The starting design is a 79-residue helical minibinder, modelled with its second and third helices lying against an HTH hxlR-type domain-containing protein from Mycobacteriales.

Target sequence: MSVVPAEYCPVSIGASMLADRWSLLIVREVMVGAHQFNAILRGLPGLSRSLLTTRLRHLEELGVLKRVPTGSGRTHEYRLTPAGEDLHEVIHALGRWTVRWWFPAPRPEQVDNALLLWRMRAGITSQLPEGRTTMLFDFTDGDVKRGWIVATNTEVSVCLHDPGFVVDLHVTGSGRTWHEIWYGHRQLKQAIADGDIIIEGPAKLARAFPKWFALSPFSADVAAATASH

Starting binder sequence: NRALEILSETKELLKEIREISDDEAFKFLLQDFEEEIEEIEEEIKSVSMSDEDIEEIVVYFIEEDMPEQIEKFFRMHAQ

Predicted starting complex, target first:
Amino acid sequence: MSVVPAEYCPVSIGASMLADRWSLLIVREVMVGAHQFNAILRGLPGLSRSLLTTRLRHLEELGVLKRVPTGSGRTHEYRLTPAGEDLHEVIHALGRWTVRWWFPAPRPEQVDNALLLWRMRAGITSQLPEGRTTMLFDFTDGDVKRGWIVATNTEVSVCLHDPGFVVDLHVTGSGRTWHEIWYGHRQLKQAIADGDIIIEGPAKLARAFPKWFALSPFSADVAAATASH
Amino acid sequence: NRALEILSETKELLKEIREISDDEAFKFLLQDFEEEIEEIEEEIKSVSMSDEDIEEIVVYFIEEDMPEQIEKFFRMHAQ
Repeated sequence: MSVVPAEYCPVSIGASMLADRWSLLIVREVMVGAHQFNAILRGLPGLSRSLLTTRLRHLEELGVLKRVPTGSGRTHEYRLTPAGEDLHEVIHALGRWTVRWWFPAPRPEQVDNALLLWRMRAGITSQLPEGRTTMLFDFTDGDVKRGWIVATNTEVSVCLHDPGFVVDLHVTGSGRTWHEIWYGHRQLKQAIADGDIIIEGPAKLARAFPKWFALSPFSADVAAATASH
Repeated sequence: NRALEILSETKELLKEIREISDDEAFKFLLQDFEEEIEEIEEEIKSVSMSDEDIEEIVVYFIEEDMPEQIEKFFRMHAQ
């Protein structure tokens, strides 16, 4: 029950449960594979550990999330319940509405390169070559100027400091351009053709690079909205 | 309190290990842990949290998060 009783209306009751700043965003993170406390926190810059703890407890009490033991000591993962799974439609509808009405190209203060790399890591496809592939991203704007994505057969990492591996592809471009690409405002191949994204490294890898990342779930919606405006 | 003692002891151990390490990437990983500990310490001191919440955050970091990241580091660098 919320602190303020909702009127007897499904929208009022749902809003009293979920319409704070963080609850739906936490559910979104779990939906896209953030099952541990640190992964959820990393996907939501600005959220404190104390508030995340409180919100996770709240979502568990509401029956939206559940803790699942991992079998190692005191560890657990956060998973969606059936009620939580049903919020996918709500979250997606909210995103589509925002795309249509309020999602222009990012302002400079919205360019968050570390978060973008974290999101790109989650979108890694099975089309990477076998073994370790190290990609250095060199951003011409934003607070974070360099980041590495290191992918192996079993794991993908984002490093903000040099991980010490030979760089297979060195990718240079603005964080703004990368945000536009990831969210569907621009196509990667066009940005490369325009000289706004530069990929250096073995030609075979450079040609394959566009296939290694799935874009934002909203990228098609953004592309459609851009075409109608 | 006990959570702050554990965090302080862990931070000092990490500093000792970092000072003797020859691997720059590993040094950065340890430095990131030290910074995260400082953030947790500051949050404990500045925000009213229950002892249960403090314990959950600290235990998770010490027993799960940091060890898992260290293991991942060595797996990635062994390949």

The binder's E36, E39, I40, E43 and I57 gather around the target's R49, while its Y60 and D65 meet target N38. Toward the end of helix 3, binder K72, R75 and M76 lie against target strands carrying V150, T152 and E155. All structures and binding outcomes here are computed predictions, with none measured by experiment.

## Design 1: E43L and V59Y

What happens with E43L in helix 2 and V59Y in helix 3? The pair is predicted to weaken binding greatly, and no reliable pose emerges. Binder V59 originally rests against target R74, while E43 hydrogen-bonds to target S48, S50 and the backbone of R49 and S50. Leucine's side chain cannot make those bonds, a plausible cost.

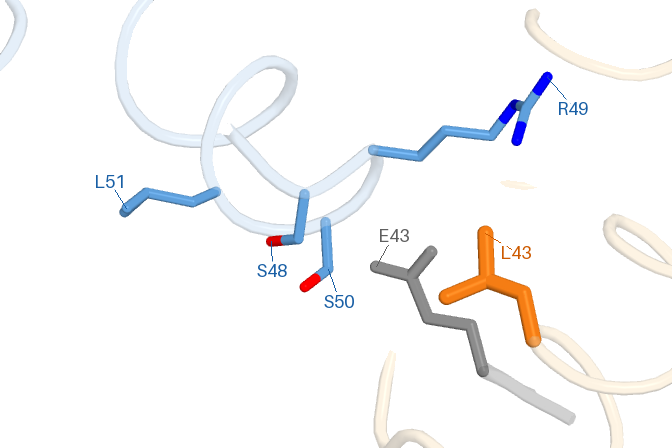
E43L is shown beside target S48, R49 and S50, with the old side chain gray, the new one orange and target residues blue. These views use one predicted model apiece and draw its polar contacts as dashes; some don't hold up in repeat predictions, and the text doesn't count them.

## Design 2: D32T and I57A

How do D32T and I57A fare? They rank far worse than the start, leaving the binder's placement uncertain. Binder D32 only grazes target H161, whereas I57 leans on target R49, so shrinking it may remove support for that arginine.

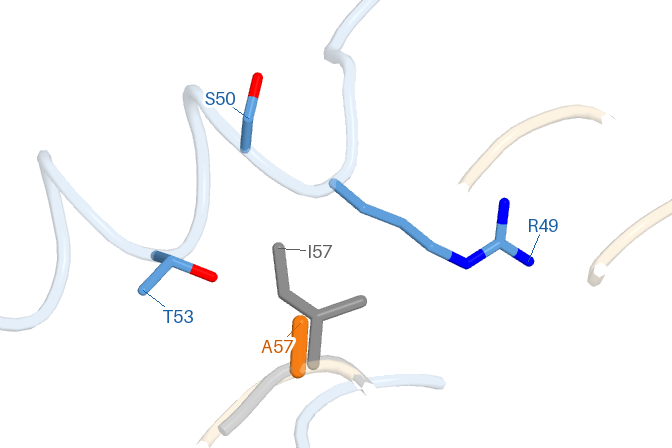
I57A is shown with target R49, S50 and T53.

## Design 3: I57S and R75Y

What about I57S with R75Y? Affinity is expected to fall sharply, and the complex has no dependable pose. Serine offers target R49 little nonpolar surface, and tyrosine cannot replace binder R75's salt bridge to target E155. Either loss could matter.

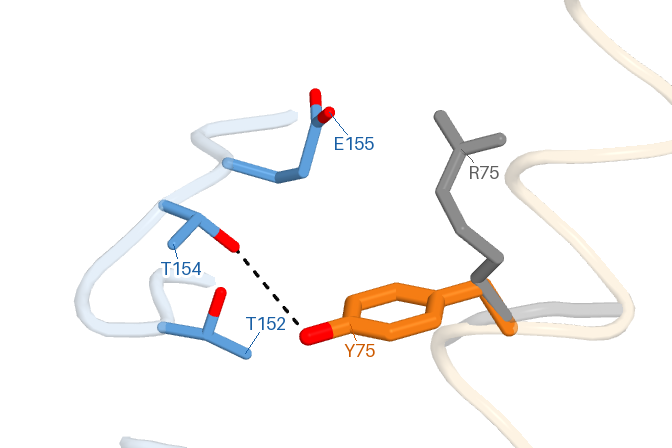
R75Y is shown near target T152, T154 and E155.

## Design 4: I57E and Y60E

What do two glutamates, I57E and Y60E, do in helix 3? This design is predicted to bind much more weakly, with no settled position. Charges replace the side chains resting on target R49, F37 and N38. Although glutamate complements arginine, burying it here may cost more than the attraction repays.

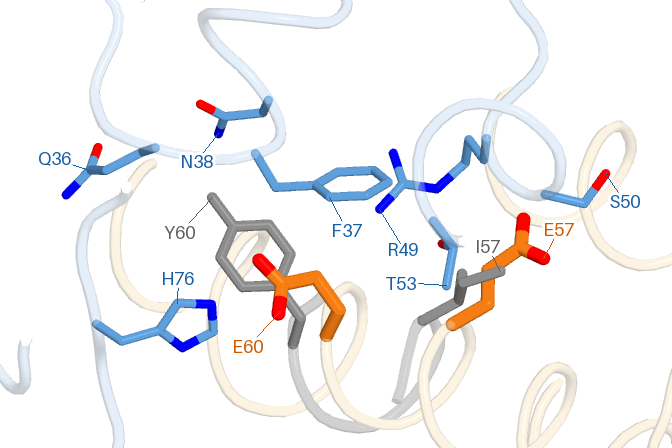
Y60E and I57E are shown with target F37, N38, R49 and their neighbours.

## Design 5: E64Q and M76W

How does the binder respond to E64Q and M76W? Together they are predicted to strengthen binding, and this becomes the working design. Binder Q64 still touches target T75 and adds a hydrogen bond to the backbone of H76.

Tryptophan keeps methionine's contacts with target V150, T152 and E155, and its broad ring also reaches R132, A151 and F165. Binder K72 gains a salt bridge to target E155 as well. Fuller coverage of this partly nonpolar patch plausibly helps, but neither change is tested alone.

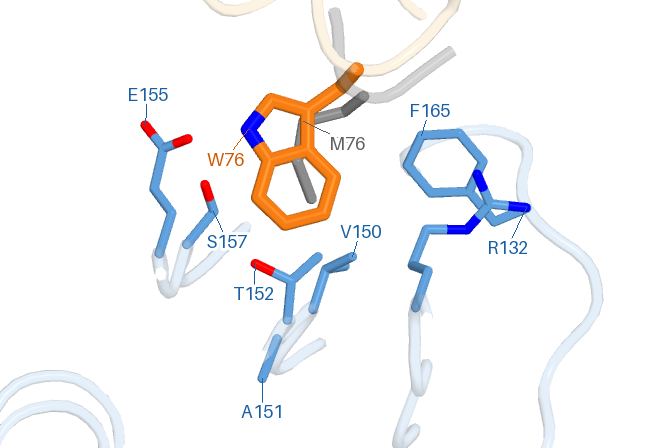
M76W is shown among target R132, V150, A151, T152, E155, S157 and F165.

## Design 6: V59D and W76S

Where do V59D and W76S lead? They rank far below the working design. Binder position 59 loses its steady contact with target R74, and S76 trades all of tryptophan's packing for a backbone hydrogen bond to target R132. Uncovering the strand patch is a likely contributor.

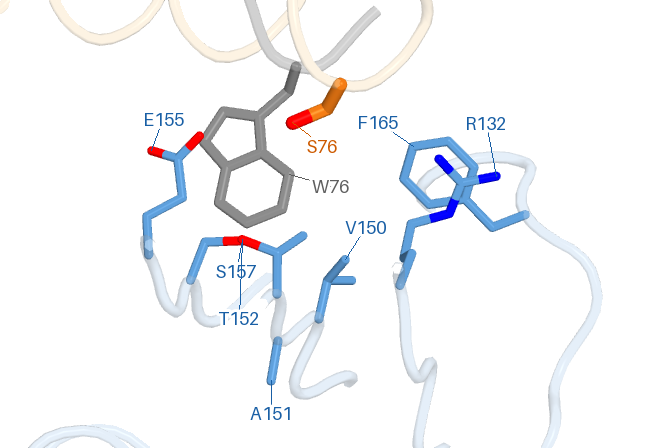
W76S is shown against the target patch around R132, V150 and F165.

## Design 7: V59D and Y60V

And if V59D comes with Y60V? The pair is expected to reduce affinity. This time binder D59 forms a salt bridge with target R74, while V60 keeps target F37 but loses tyrosine's contacts with N38. Elsewhere, binder W76 gains a hydrogen bond to target S157, and K72 loses its bridge to target E155. The milder setback suggests that V59D alone does not explain design 6.

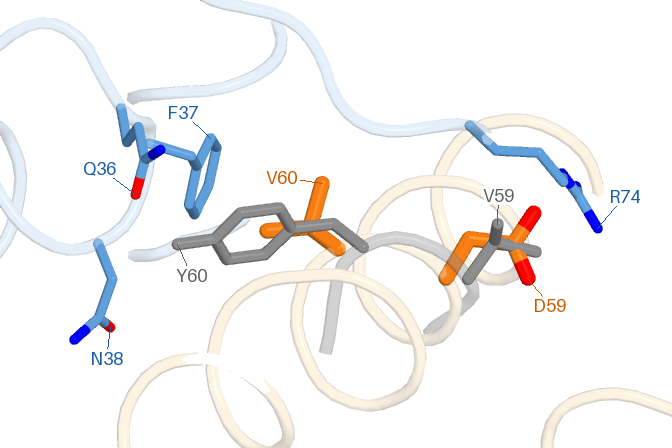
Y60V and V59D are shown with target Q36, F37, N38 and R74.

## Design 8: I57M and D65T

What follows from I57M and D65T? Predicted binding is much weaker. Methionine still lies against target R49, and threonine touches target N38 without aspartate's hydrogen bond. That bond or methionine's flexibility may matter, but the contacts do not readily explain so large a drop.

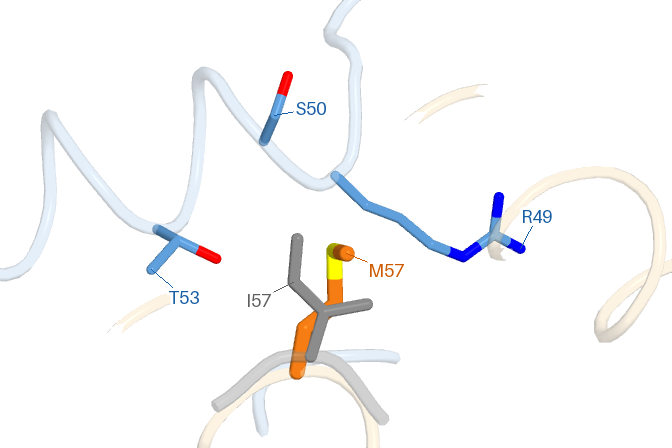
I57M is shown beside target R49, S50 and T53.

## Design 9: E36D and E43Q

Do E36D and E43Q make a difference? The design ranks far worse and cannot be placed reliably. In the working design, E36 bonds to target N38 and R49, which a shorter aspartate may struggle to reach. Glutamine keeps E43's length but lacks the charge that probably suits the backbone NH groups of target R49 and S50.

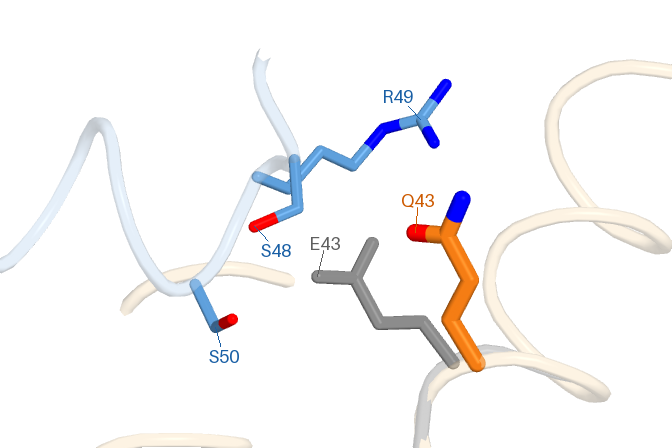
E43Q is overlaid on the earlier design's pose beside target S48, R49 and S50.

## Design 10: E55L and E68R

What is the effect of E55L with E68R? They are predicted to weaken binding. Binder position 55 gives up a marginal contact with target R74, and position 68 loses its hydrogen bond to target Q36. The effects seem to spread, since binder V59 leaves target R74 and Q64 loses its bond to target H76.

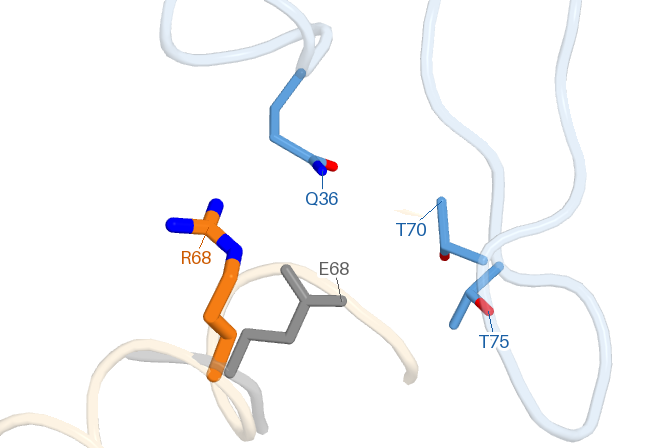
E68R is shown with target Q36, T70 and T75.

## Design 11: I40Y and E63D

How do I40Y and E63D compare with the working design? They are expected to reduce affinity greatly. Yet binder Y40 still meets target R49, and D63 keeps the salt bridge to target R74. Binder I57 gains contact with target F37, while Q64 loses its bond to target H76. These small shifts leave the size of the loss unexplained.

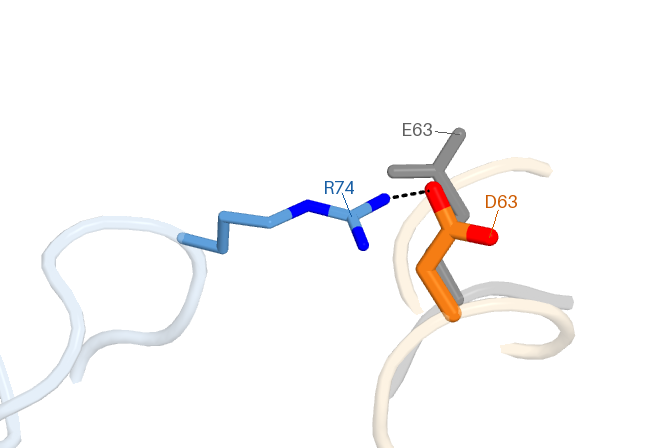
E63D is shown beside target R74.

## Design 12: A25E and E55Y

What comes of A25E and E55Y? The result ranks far worse, with no trustworthy pose. Binder A25 sits against target P163, where a larger, charged side chain may not fit. E55 only brushes target R74, though a tyrosine there could also interfere.

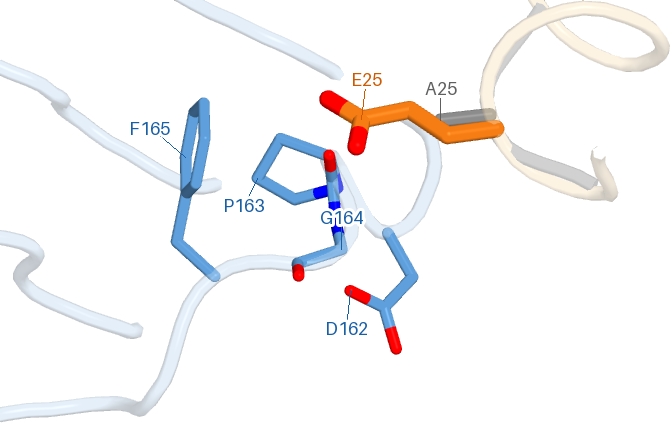
A25E is overlaid on the earlier design's pose near target D162, P163, G164 and F165.

## Design 13: E36Q and Y60F

How do E36Q and Y60F turn out? The design is predicted to bind far more weakly, and its placement is unclear. Glutamine cannot form binder E36's salt bridge with target R49, while phenylalanine removes the hydroxyl from the ring beside target F37 and N38. Which change matters is unresolved.

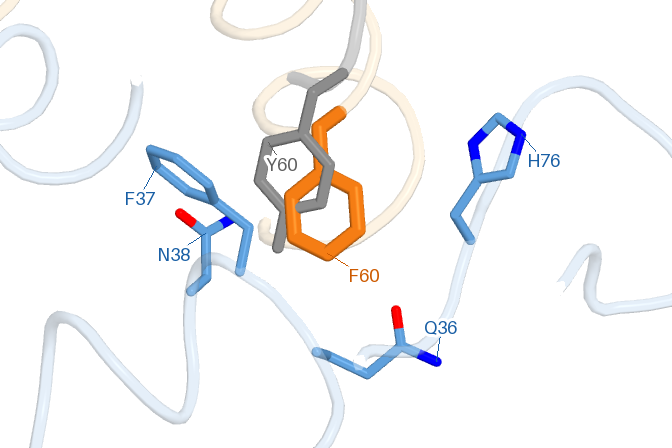
Y60F is shown with target Q36, F37, N38 and H76.

## Design 14: I57D and E68Y

What if I57D accompanies E68Y? Expected affinity drops steeply, and no convincing complex appears. Aspartate puts a short, charged group where isoleucine supports target R49, and tyrosine may disturb binder E68's hydrogen bond to target Q36.

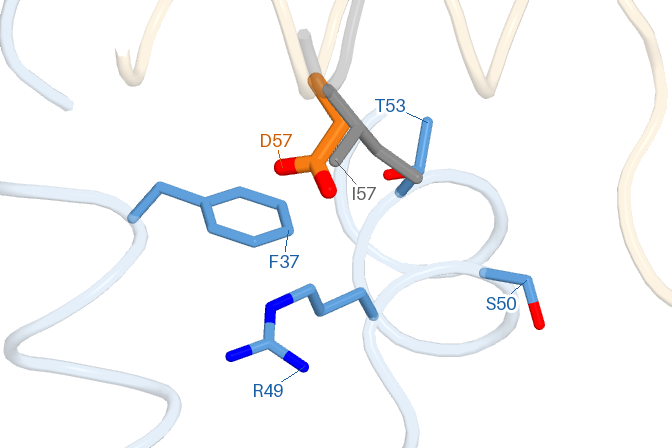
I57D is overlaid on the earlier design's pose with target F37, R49, S50 and T53.

## Design 15: E43Q and K72T

How does E43Q do alongside K72T? It ranks far worse, without a credible pose. Threonine lacks the charge and reach that binder K72 uses to engage target E155 and S157. A second setback involving E43Q hints that its charge matters, although both have a partner change.

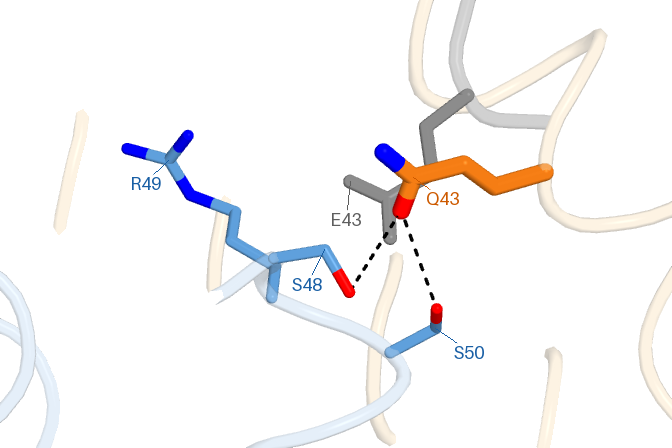
E43Q is shown beside target S48, R49 and S50.

## Design 16: I40F and I57D

What results from I40F with I57D? They are predicted to weaken binding severely, leaving the pose undetermined. Both original isoleucines touch target R49, so adding bulk at one and charge at the other may spoil the nonpolar seat for its long side chain.

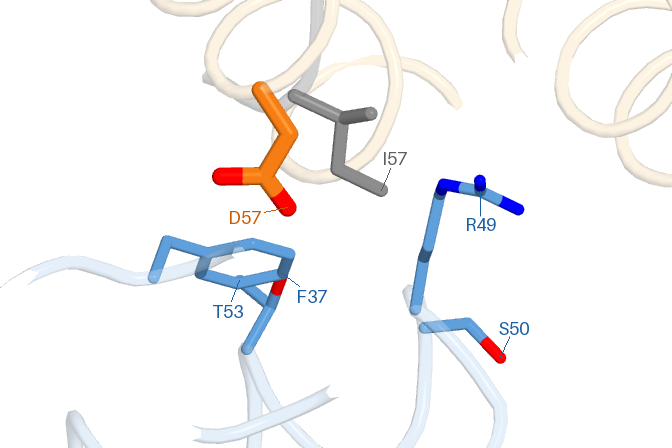
I57D is laid onto the earlier design's pose near target F37, R49, S50 and T53.

## Design 17: F28Y and E56L

What do F28Y and E56L bring? They are expected to enhance affinity, and both join the working design. Binder Y28 stays against target H161, while L56 exchanges a salt bridge to target R67 for contact with F37. Binder I57 and W76 gain packing against target T53 and S157, respectively, though K72 loses its bridge to target E155. Covering an aromatic ring with leucine may be worth more than the salt bridge, but tyrosine could contribute too.

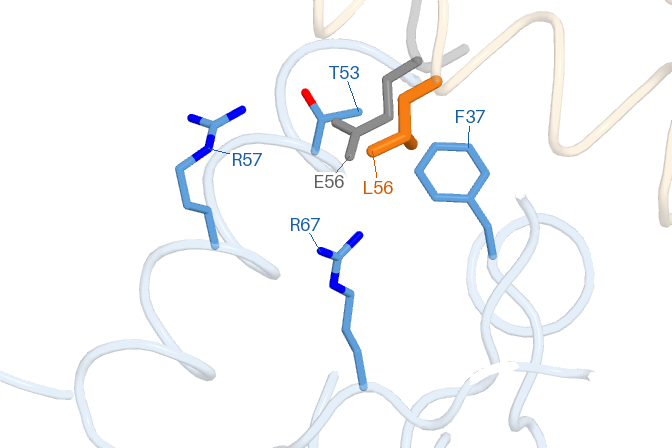
E56L is shown with target F37, T53, R57 and R67.

## Design 18: Y60S and Q69R

How do Y60S and Q69R fare? The design is predicted to bind more tightly, and both changes are kept. Binder S60 retains contact with target F37 and a backbone hydrogen bond to N38, but gives up tyrosine's contacts with T75, H76 and Y78. Where Q69 hardly reached target R42, arginine brings a like charge close. Binder L56 gains target T53, and E36 loses its bridge to target R49. These mostly unfavorable-looking shifts do not explain the improvement.

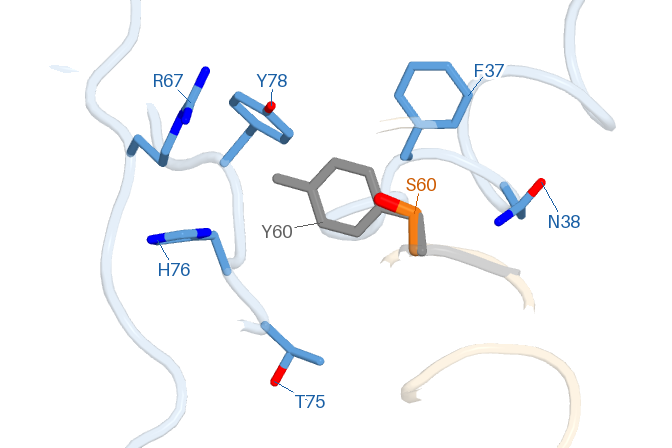
Y60S is shown with target F37, N38, T75, H76 and Y78.

## The resulting binder

Design 18 is the best overall and ranks far better than the start, with a confidently predicted interface. It carries F28Y, E56L, Y60S, E64Q, Q69R and M76W.

Final binder sequence: NRALEILSETKELLKEIREISDDEAFKYLLQDFEEEIEEIEEEIKSVSMSDEDIELIVVSFIEQDMPERIEKFFRWHAQ

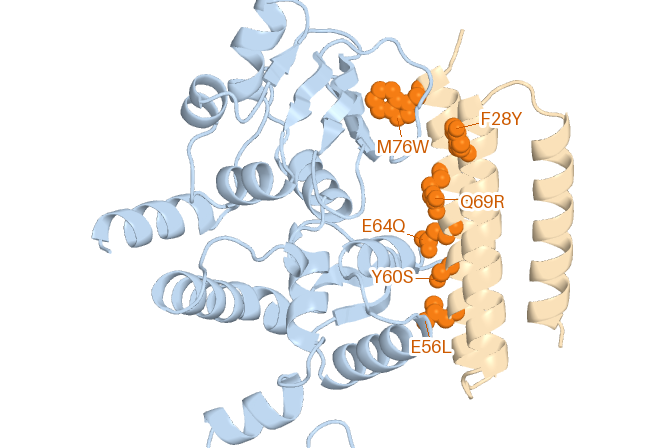
The whole final complex is shown with the target pale blue, the binder pale orange and side chains that differ from the start as orange spheres.

## What this target wants

Because every change comes with a partner, preferences at single positions are inferences. The predictions favor aliphatic side chains at binder I40, L56 and I57, covering target R49, F37 and T53, and a large aromatic at binder 76 for the patch around target V150 and F165.

Around these, the favored design keeps acids facing target arginines: E39 and E43 at R49, D53 at R57, E63 at R74 and D65 at R42. Binder Q64 and E68 supply hydrogen bonds, and the long, basic K72 and R75 lie by target E155. Position 60 can be small, at least as serine alongside L56 and R69.

The predictions argue against replacing binder I57, neutralizing E43, shrinking W76 or enlarging A25 or I40, since every design containing such a change ranks far worse.